Scientist: How does a nanobody grip a surface that mixes greasy aromatic rings with positively charged arginines? That is the problem at this site on an archaeal DUF192 domain-containing protein.

The target sequence is: MRVLNASRKTVLAESVEECRSFWEQTRGMMFRREVVPLMFTFQKPQTVHLHSWFCPGVMDLVFLDDSWEVVELHSEWAPRRSYRSRQDALILLELPAGTIAHSRTAVGDQVHLVK

The starting nanobody is: EVQLVESGGGLVQPGGSLRLSCAASGFTFSDYFMYWVRQAPGKGLEWVATIMPDGSTKYYVDSVKGRFTISRDNAKKSLYLQMNSLRAEDTAVYYCARMGDYYDDDDSPEEFFDYRGQGTLVTVSS

Predicted structure:
Amino acid sequence: MRVLNASRKTVLAESVEECRSFWEQTRGMMFRREVVPLMFTFQKPQTVHLHSWFCPGVMDLVFLDDSWEVVELHSEWAPRRSYRSRQDALILLELPAGTIAHSRTAVGDQVHLVK
Amino acid sequence: EVQLVESGGGLVQPGGSLRLSCAASGFTFSDYFMYWVRQAPGKGLEWVATIMPDGSTKYYVDSVKGRFTISRDNAKKSLYLQMNSLRAEDTAVYYCARMGDYYDDDDSPEEFFDYRGQGTLVTVSS
Repeated sequence: MRVLNASRKTVLAESVEECRSFWEQTRGMMFRREVVPLMFTFQKPQTVHLHSWFCPGVMDLVFLDDSWEVVELHSEWAPRRSYRSRQDALILLELPAGTIAHSRTAVGDQVHLVK
Repeated sequence: EVQLVESGGGLVQPGGSLRLSCAASGFTFSDYFMYWVRQAPGKGLEWVATIMPDGSTKYYVDSVKGRFTISRDNAKKSLYLQMNSLRAEDTAVYYCARMGDYYDDDDSPEEFFDYRGQGTLVTVSS
């Protein structure tokens, strides 16, 4: 599955791994050899509470609402930190560091998932 | 009430072996990632090993890879650490731990790990 920034006509991820189950979401990026694109889909829009312990490197966070609009961004989030989103989100993308900058992604942009 | 009780530490010569045990109670043990952490005298808390809830996948700090094996028995609510080829640098108090519920903006192992027992002392000395 590819993730596109339709507003900018750029790519956020060529291949994204979906984390749906409780265990997939609990593990997330933990103990991976490298940062890979992950997509988390929650049961309802909510404040998202994250930690980056045991993550393999710095990553970018993109928070989307139920319309797949970007509501919050956090660039270059380091390992061994916590983060609590300021906006409610339905979808979280965890992406390699620099992806937000390279895709020119901004709050309000429309994101598309393509199979 | 969550309880974690470590045992199996002792004095051992370099190259020796020990097996640590942890008895857990007060929570659904099989739902949790479990961890071994250690604290050398006068040092901060260091992560040693992690095991997934079903026991299928295990992770280790580089300094112990190939020497230590984490395991669990969910029916007995027990966590284990087999320590082989012990070195002086492995001397520490060892704690079993689970992940805490939530912590805020802190790069502190002491807030990330929910460890509660007295620990078990491992001393590696000639």

Colleague: Every structure and binding change here is computed, with nothing measured at the bench. Residues are numbered sequentially along each chain, without antibody conventions. Each candidate is compared with the template, the best design so far.

Scientist: Suppose we introduce M52I, Y103G and D106A. What happens to binding?

Colleague: Predicted binding decreases. In the template's CDR3, Tyr103 rests against target His51 and Ser82, with a backbone hydrogen bond to the latter. Binder Asp106 grazes target Arg80, while Met52 in CDR2 has no steady partner. The candidate cannot be placed reliably, so no single mutation takes the blame.

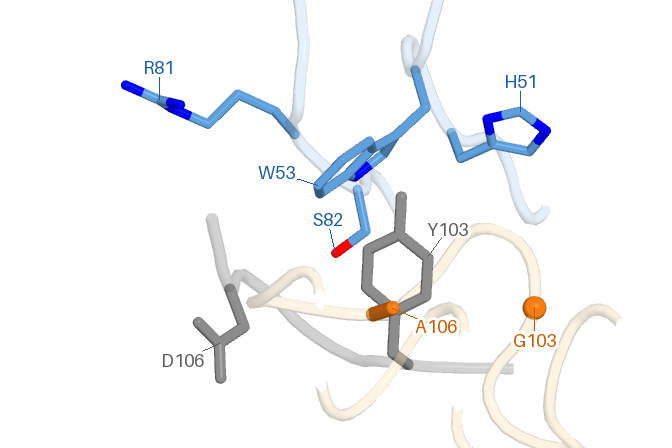
Y103G and D106A overlaid on the template's pose near target His51, Trp53, Arg81 and Ser82, with old side chains gray, new ones orange and target residues blue. Here and below, any dashes link polar atoms that lie close in one sampled model; the text counts only contacts that most of the models share.

Scientist: True or false: the D31G, T50S, S108D candidate binds less tightly than the template.

Colleague: True, it is predicted to bind less tightly. Binder Thr50 sits against target Phe31, while binder Asp31 and Ser108 only brush target Trp23 and Trp53, respectively. Losing threonine's methyl group may loosen the packing, but the new pose is uncertain.

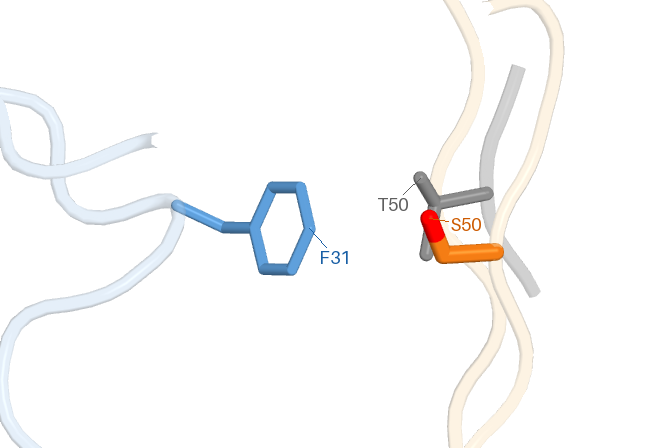
T50S beside target Phe31.

Scientist: Do F33E, T50E and D107Y leave binding unchanged?

Colleague: No, modelled binding goes down. Phe33 in CDR1 covers target Thr26, Arg27 and Met30, and binder Asp107 forms salt bridges with target Arg80 and Arg81. No dependable pose emerges, but putting charges at two packing positions while removing a paired charge could hurt in several ways.

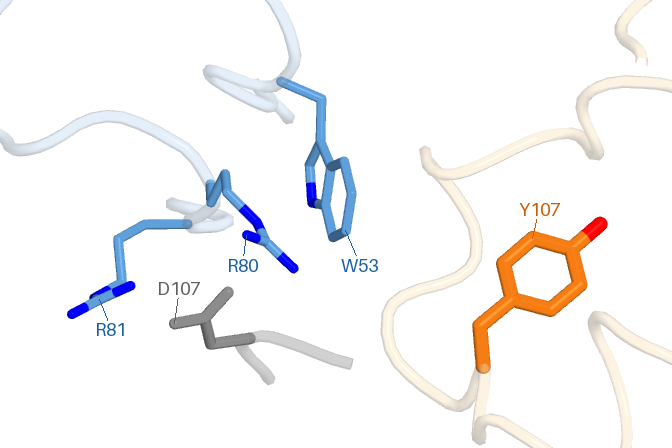
D107Y overlaid on the template's pose near target Trp53, Arg80 and Arg81.

Scientist: Does S108T cost us anything?

Colleague: No cost; predicted binding holds, and the template stays. Like serine, threonine at this CDR3 position only skims target Trp53. Binder Tyr103 loses its backbone hydrogen bond to target Ser82, apparently with little consequence.

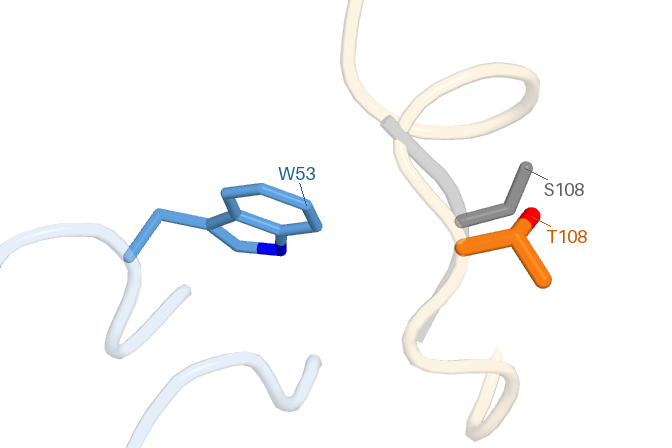
S108T beside target Trp53.

Scientist: What happens if we introduce Y102L, P109Y and F113I?

Colleague: Computed binding decreases. In CDR3, Tyr102 leans on target His49, Pro109 meets target Trp53, and Phe113 lightly touches target Trp53 and Phe54. Replacing two flat rings and a rigid proline may reshape the loop, though there is no trustworthy pose to show it.

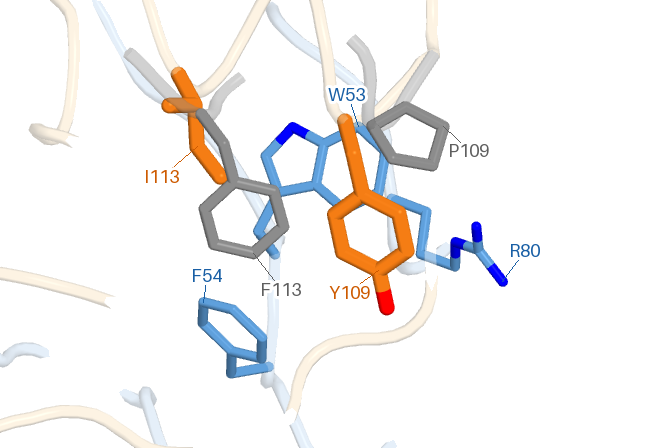
P109Y and F113I near target Trp53, Phe54 and Arg80.

Scientist: True or false: Y59Q alone weakens binding.

Colleague: True, according to the prediction. Tyr59 in CDR2 lies against target Phe31. The candidate's placement is unresolved, but glutamine probably cannot replace the broad face that an aromatic ring offers a phenylalanine.

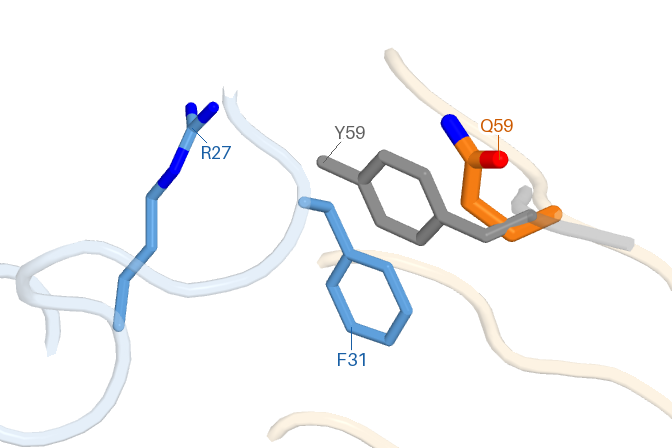
Y59Q near target Arg27 and Phe31.

Scientist: Do T57E, Y103G and D106A leave binding unchanged?

Colleague: No, predicted binding goes up sharply, and this becomes the template. In CDR2, Thr57 has no stable contact, whereas Glu57 forms a salt bridge with target Arg27. Binder Gly103 gives up tyrosine's contacts but makes backbone hydrogen bonds to target His49 and Arg84, and binder Ala106 makes others to target Trp53 and Ser82. Binder Tyr102 also reaches target His51.

Smaller side chains may let the CDR3 backbone approach more closely. Yet the same two CDR3 mutations fare worse alongside M52I, so context matters and the credit stays with the trio.

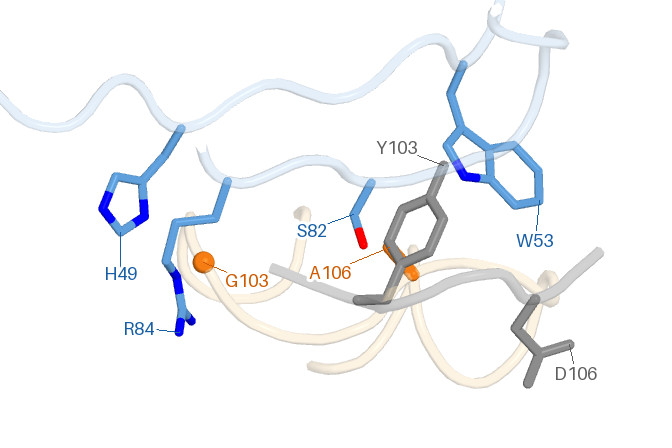
Y103G and D106A near target His49, Trp53, Ser82 and Arg84, with the old binder overlaid on the new pose.

Scientist: Do D31L, P53L and Y59Q cost us anything?

Colleague: Yes, much predicted binding is lost, along with any reliable pose. In the template, binder Asp31 grazes target Phe22 and Trp23, and binder Pro53 rests on that tryptophan. Y59Q is a suspect, being unfavorable alone in the earlier template, but the other two may contribute.

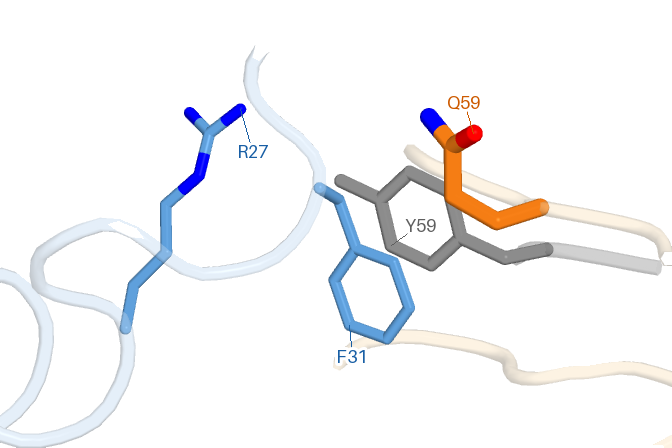
Y59Q beside target Arg27 and Phe31.

Scientist: Suppose we introduce P53F. What happens?

Colleague: Modelled binding increases greatly, and the mutation joins the template. Where proline in CDR2 reaches only target Trp23, phenylalanine spans the target's helical Phe22, Trp23 and Thr26. Binder Met52 also settles against target Phe31. The larger ring plausibly buries more of this hydrophobic patch.

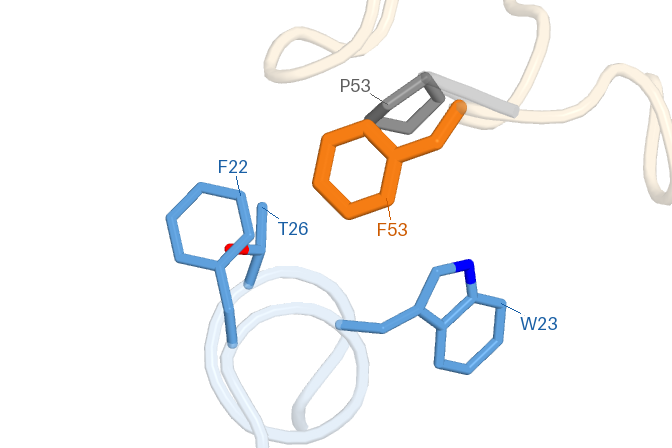
P53F with target Phe22, Trp23 and Thr26.

Scientist: True or false: the M52D candidate binds less tightly than the template.

Colleague: True, far less tightly in the prediction. Binder Met52 now offers target Phe31 a flexible, nonpolar chain. Aspartate is shorter and costly to strip of water, a likely explanation, although its own contacts are uncertain.

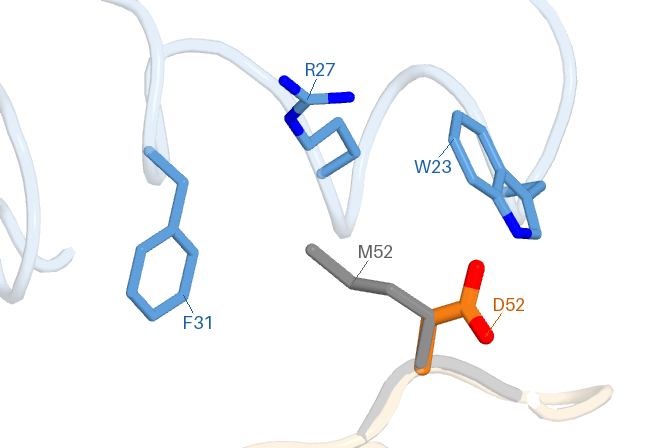
M52D overlaid on the template's pose near target Trp23, Arg27 and Phe31.

Scientist: Is binding unchanged by Y35V, S108I and F112Y?

Colleague: No, computed binding goes down steeply. Tyr35 in CDR1 presses against target Phe54, which valine hardly reaches. Binder Phe112 contacts target His51, Trp53 and Phe54, but tyrosine keeps only Trp53, and binder Ile108 loses serine's light touch there. Elsewhere, some contacts form while others break, including binder Met52 against target Phe31. Together, the mutations seem to disturb a close aromatic fit.

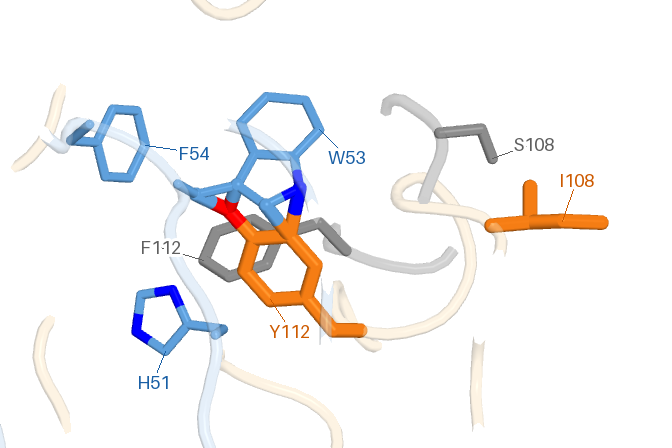
F112Y and S108I near target His51, Trp53 and Phe54.

Scientist: Does F53L cost us anything?

Colleague: Yes, the predicted loss is large. Binder Leu53 keeps target Phe22 and Trp23 but misses Thr26, and a new contact between binder Tyr102 and target Leu50 does not compensate. Hydrophobicity alone appears insufficient here; the ring's reach and flatness probably matter.

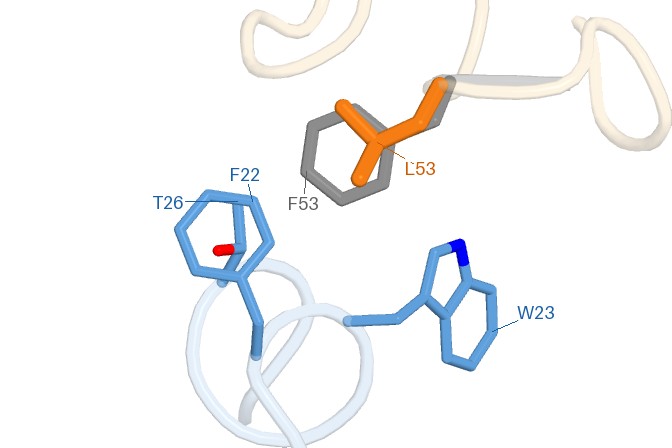
F53L with target Phe22, Trp23 and Thr26.

Scientist: What happens with F53P, M99P and A106P?

Colleague: Expected binding decreases greatly, leaving no credible pose. F53P undoes a favorable mutation. In CDR3, Met99 normally lies against target His51, and the Ala106 backbone bonds to target Trp53 and Ser82. Proline restricts the backbone and lacks an amide hydrogen, so either replacement could add to the damage.

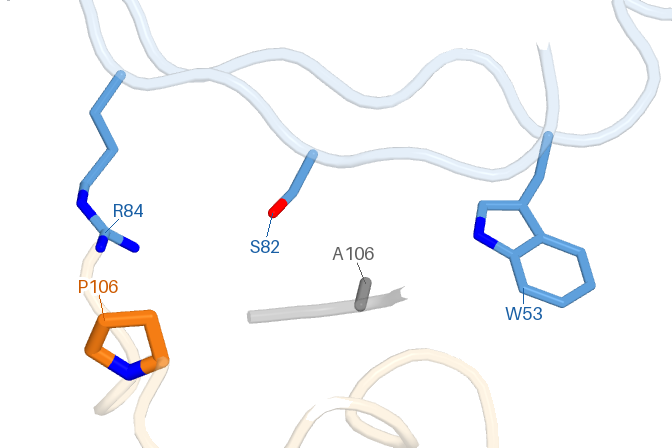
A106P overlaid on the template's pose near target Trp53, Ser82 and Arg84.

Scientist: True or false: P109E weakens binding.

Colleague: True, and by a wide predicted margin. Binder Glu109 keeps the contact with target Trp53 and adds a salt bridge to target Arg80, while binder Tyr102 and Asp104 gain contacts too. However, binder Asp107 loses its hold on target Arg81 and the Ser82 backbone, and binder Met52 leaves target Phe31. Proline may brace CDR3 in a way that extra contacts cannot replace.

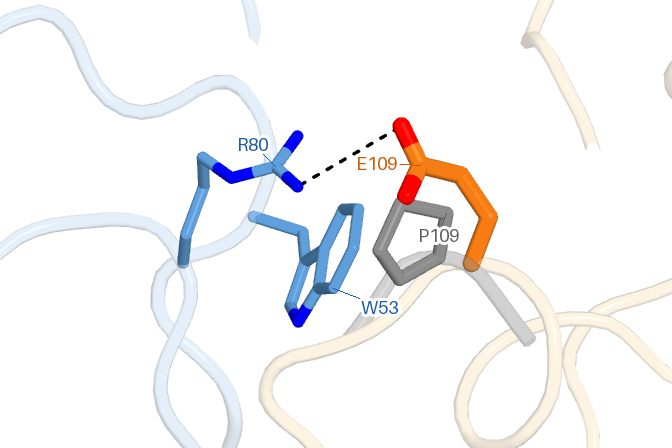
P109E near target Trp53 and Arg80.

Scientist: Do T50I, E57R and S108A leave binding unchanged?

Colleague: No, modelled binding falls a long way. E57R replaces the partner of target Arg27 with a like charge, and binder Ile50 might crowd target Phe31. Binder Ser108 has little contact to lose. With three mutations and an unsettled pose, these remain inferences.

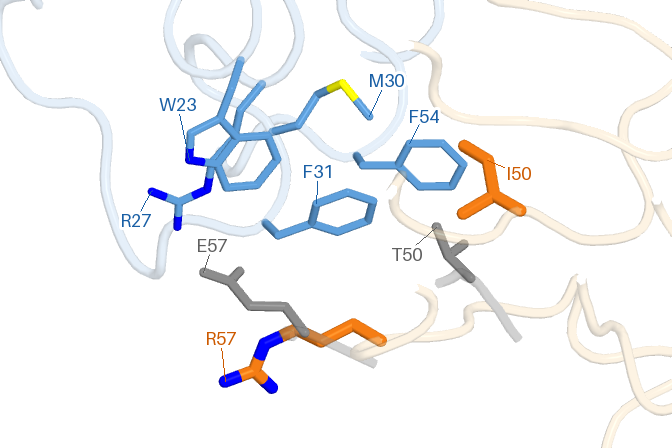
T50I and E57R among target Trp23, Arg27, Met30, Phe31 and Phe54.

Scientist: Does D114K cost us anything?

Colleague: No, it gains predicted binding and is carried forward. Neither aspartate nor lysine at this CDR3 position steadily touches the target. Binder Tyr102 gains hydrogen bonds to the backbone of target Thr47 and His49, while binder Asp31 loses contact with target Phe22. The effect is presumably indirect, and the contacts do not show how it arises.

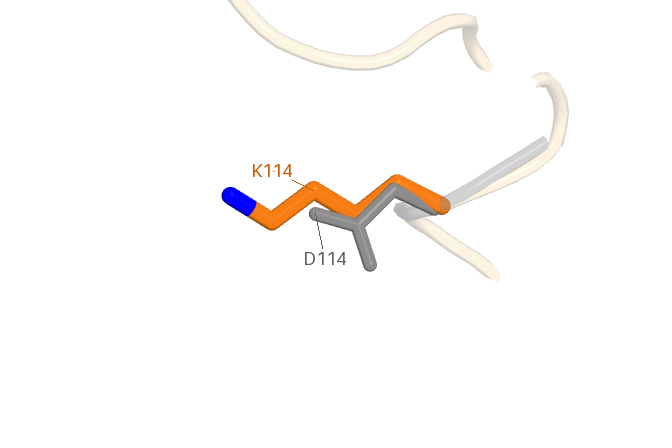
D114K, with no target residue close enough to draw.

Scientist: Which design comes out best overall?

Colleague: The one carrying P53F, T57E, Y103G, D106A and D114K. It has a confidently modelled interface and is predicted to bind far better than the start.

Its sequence is: EVQLVESGGGLVQPGGSLRLSCAASGFTFSDYFMYWVRQAPGKGLEWVATIMFDGSEKYYVDSVKGRFTISRDNAKKSLYLQMNSLRAEDTAVYYCARMGDYGDDADSPEEFFKYRGQGTLVTVSS

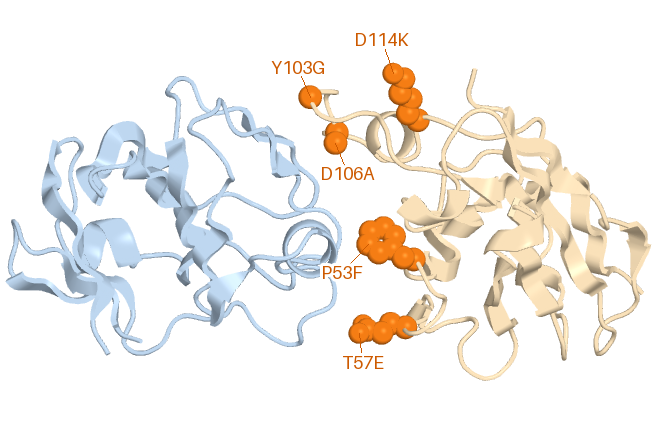
The whole final complex, with the target pale blue, the binder pale orange and side chains that differ from the start as orange spheres.

Scientist: So what does this target want from a binder?

Colleague: The predictions favor close packing on its aromatic patches. Binder position 53 prefers phenylalanine to leucine or proline against target Phe22, Trp23 and Thr26, with binder Phe33 covering target Met30 nearby. Binder Trp47, Thr50, Met52 and Tyr59 surround target Phe31, with a nonpolar chain preferred at 52 and a ring at 59. Binder Tyr35, Pro109 and Phe112 cover target Trp53 and Phe54.

Around that packing, the favored design pairs binder Glu57 and Asp105 with target Arg27 and Arg84, respectively. Its small Gly103 and Ala106 make backbone hydrogen bonds, though their benefit appears only together with Glu57. Lysine is preferred to aspartate at binder position 114, outside the contact surface.

The predictions argue against putting charge beside target Phe31, shrinking the contacting rings, or trading binder Pro109 for a salt bridge.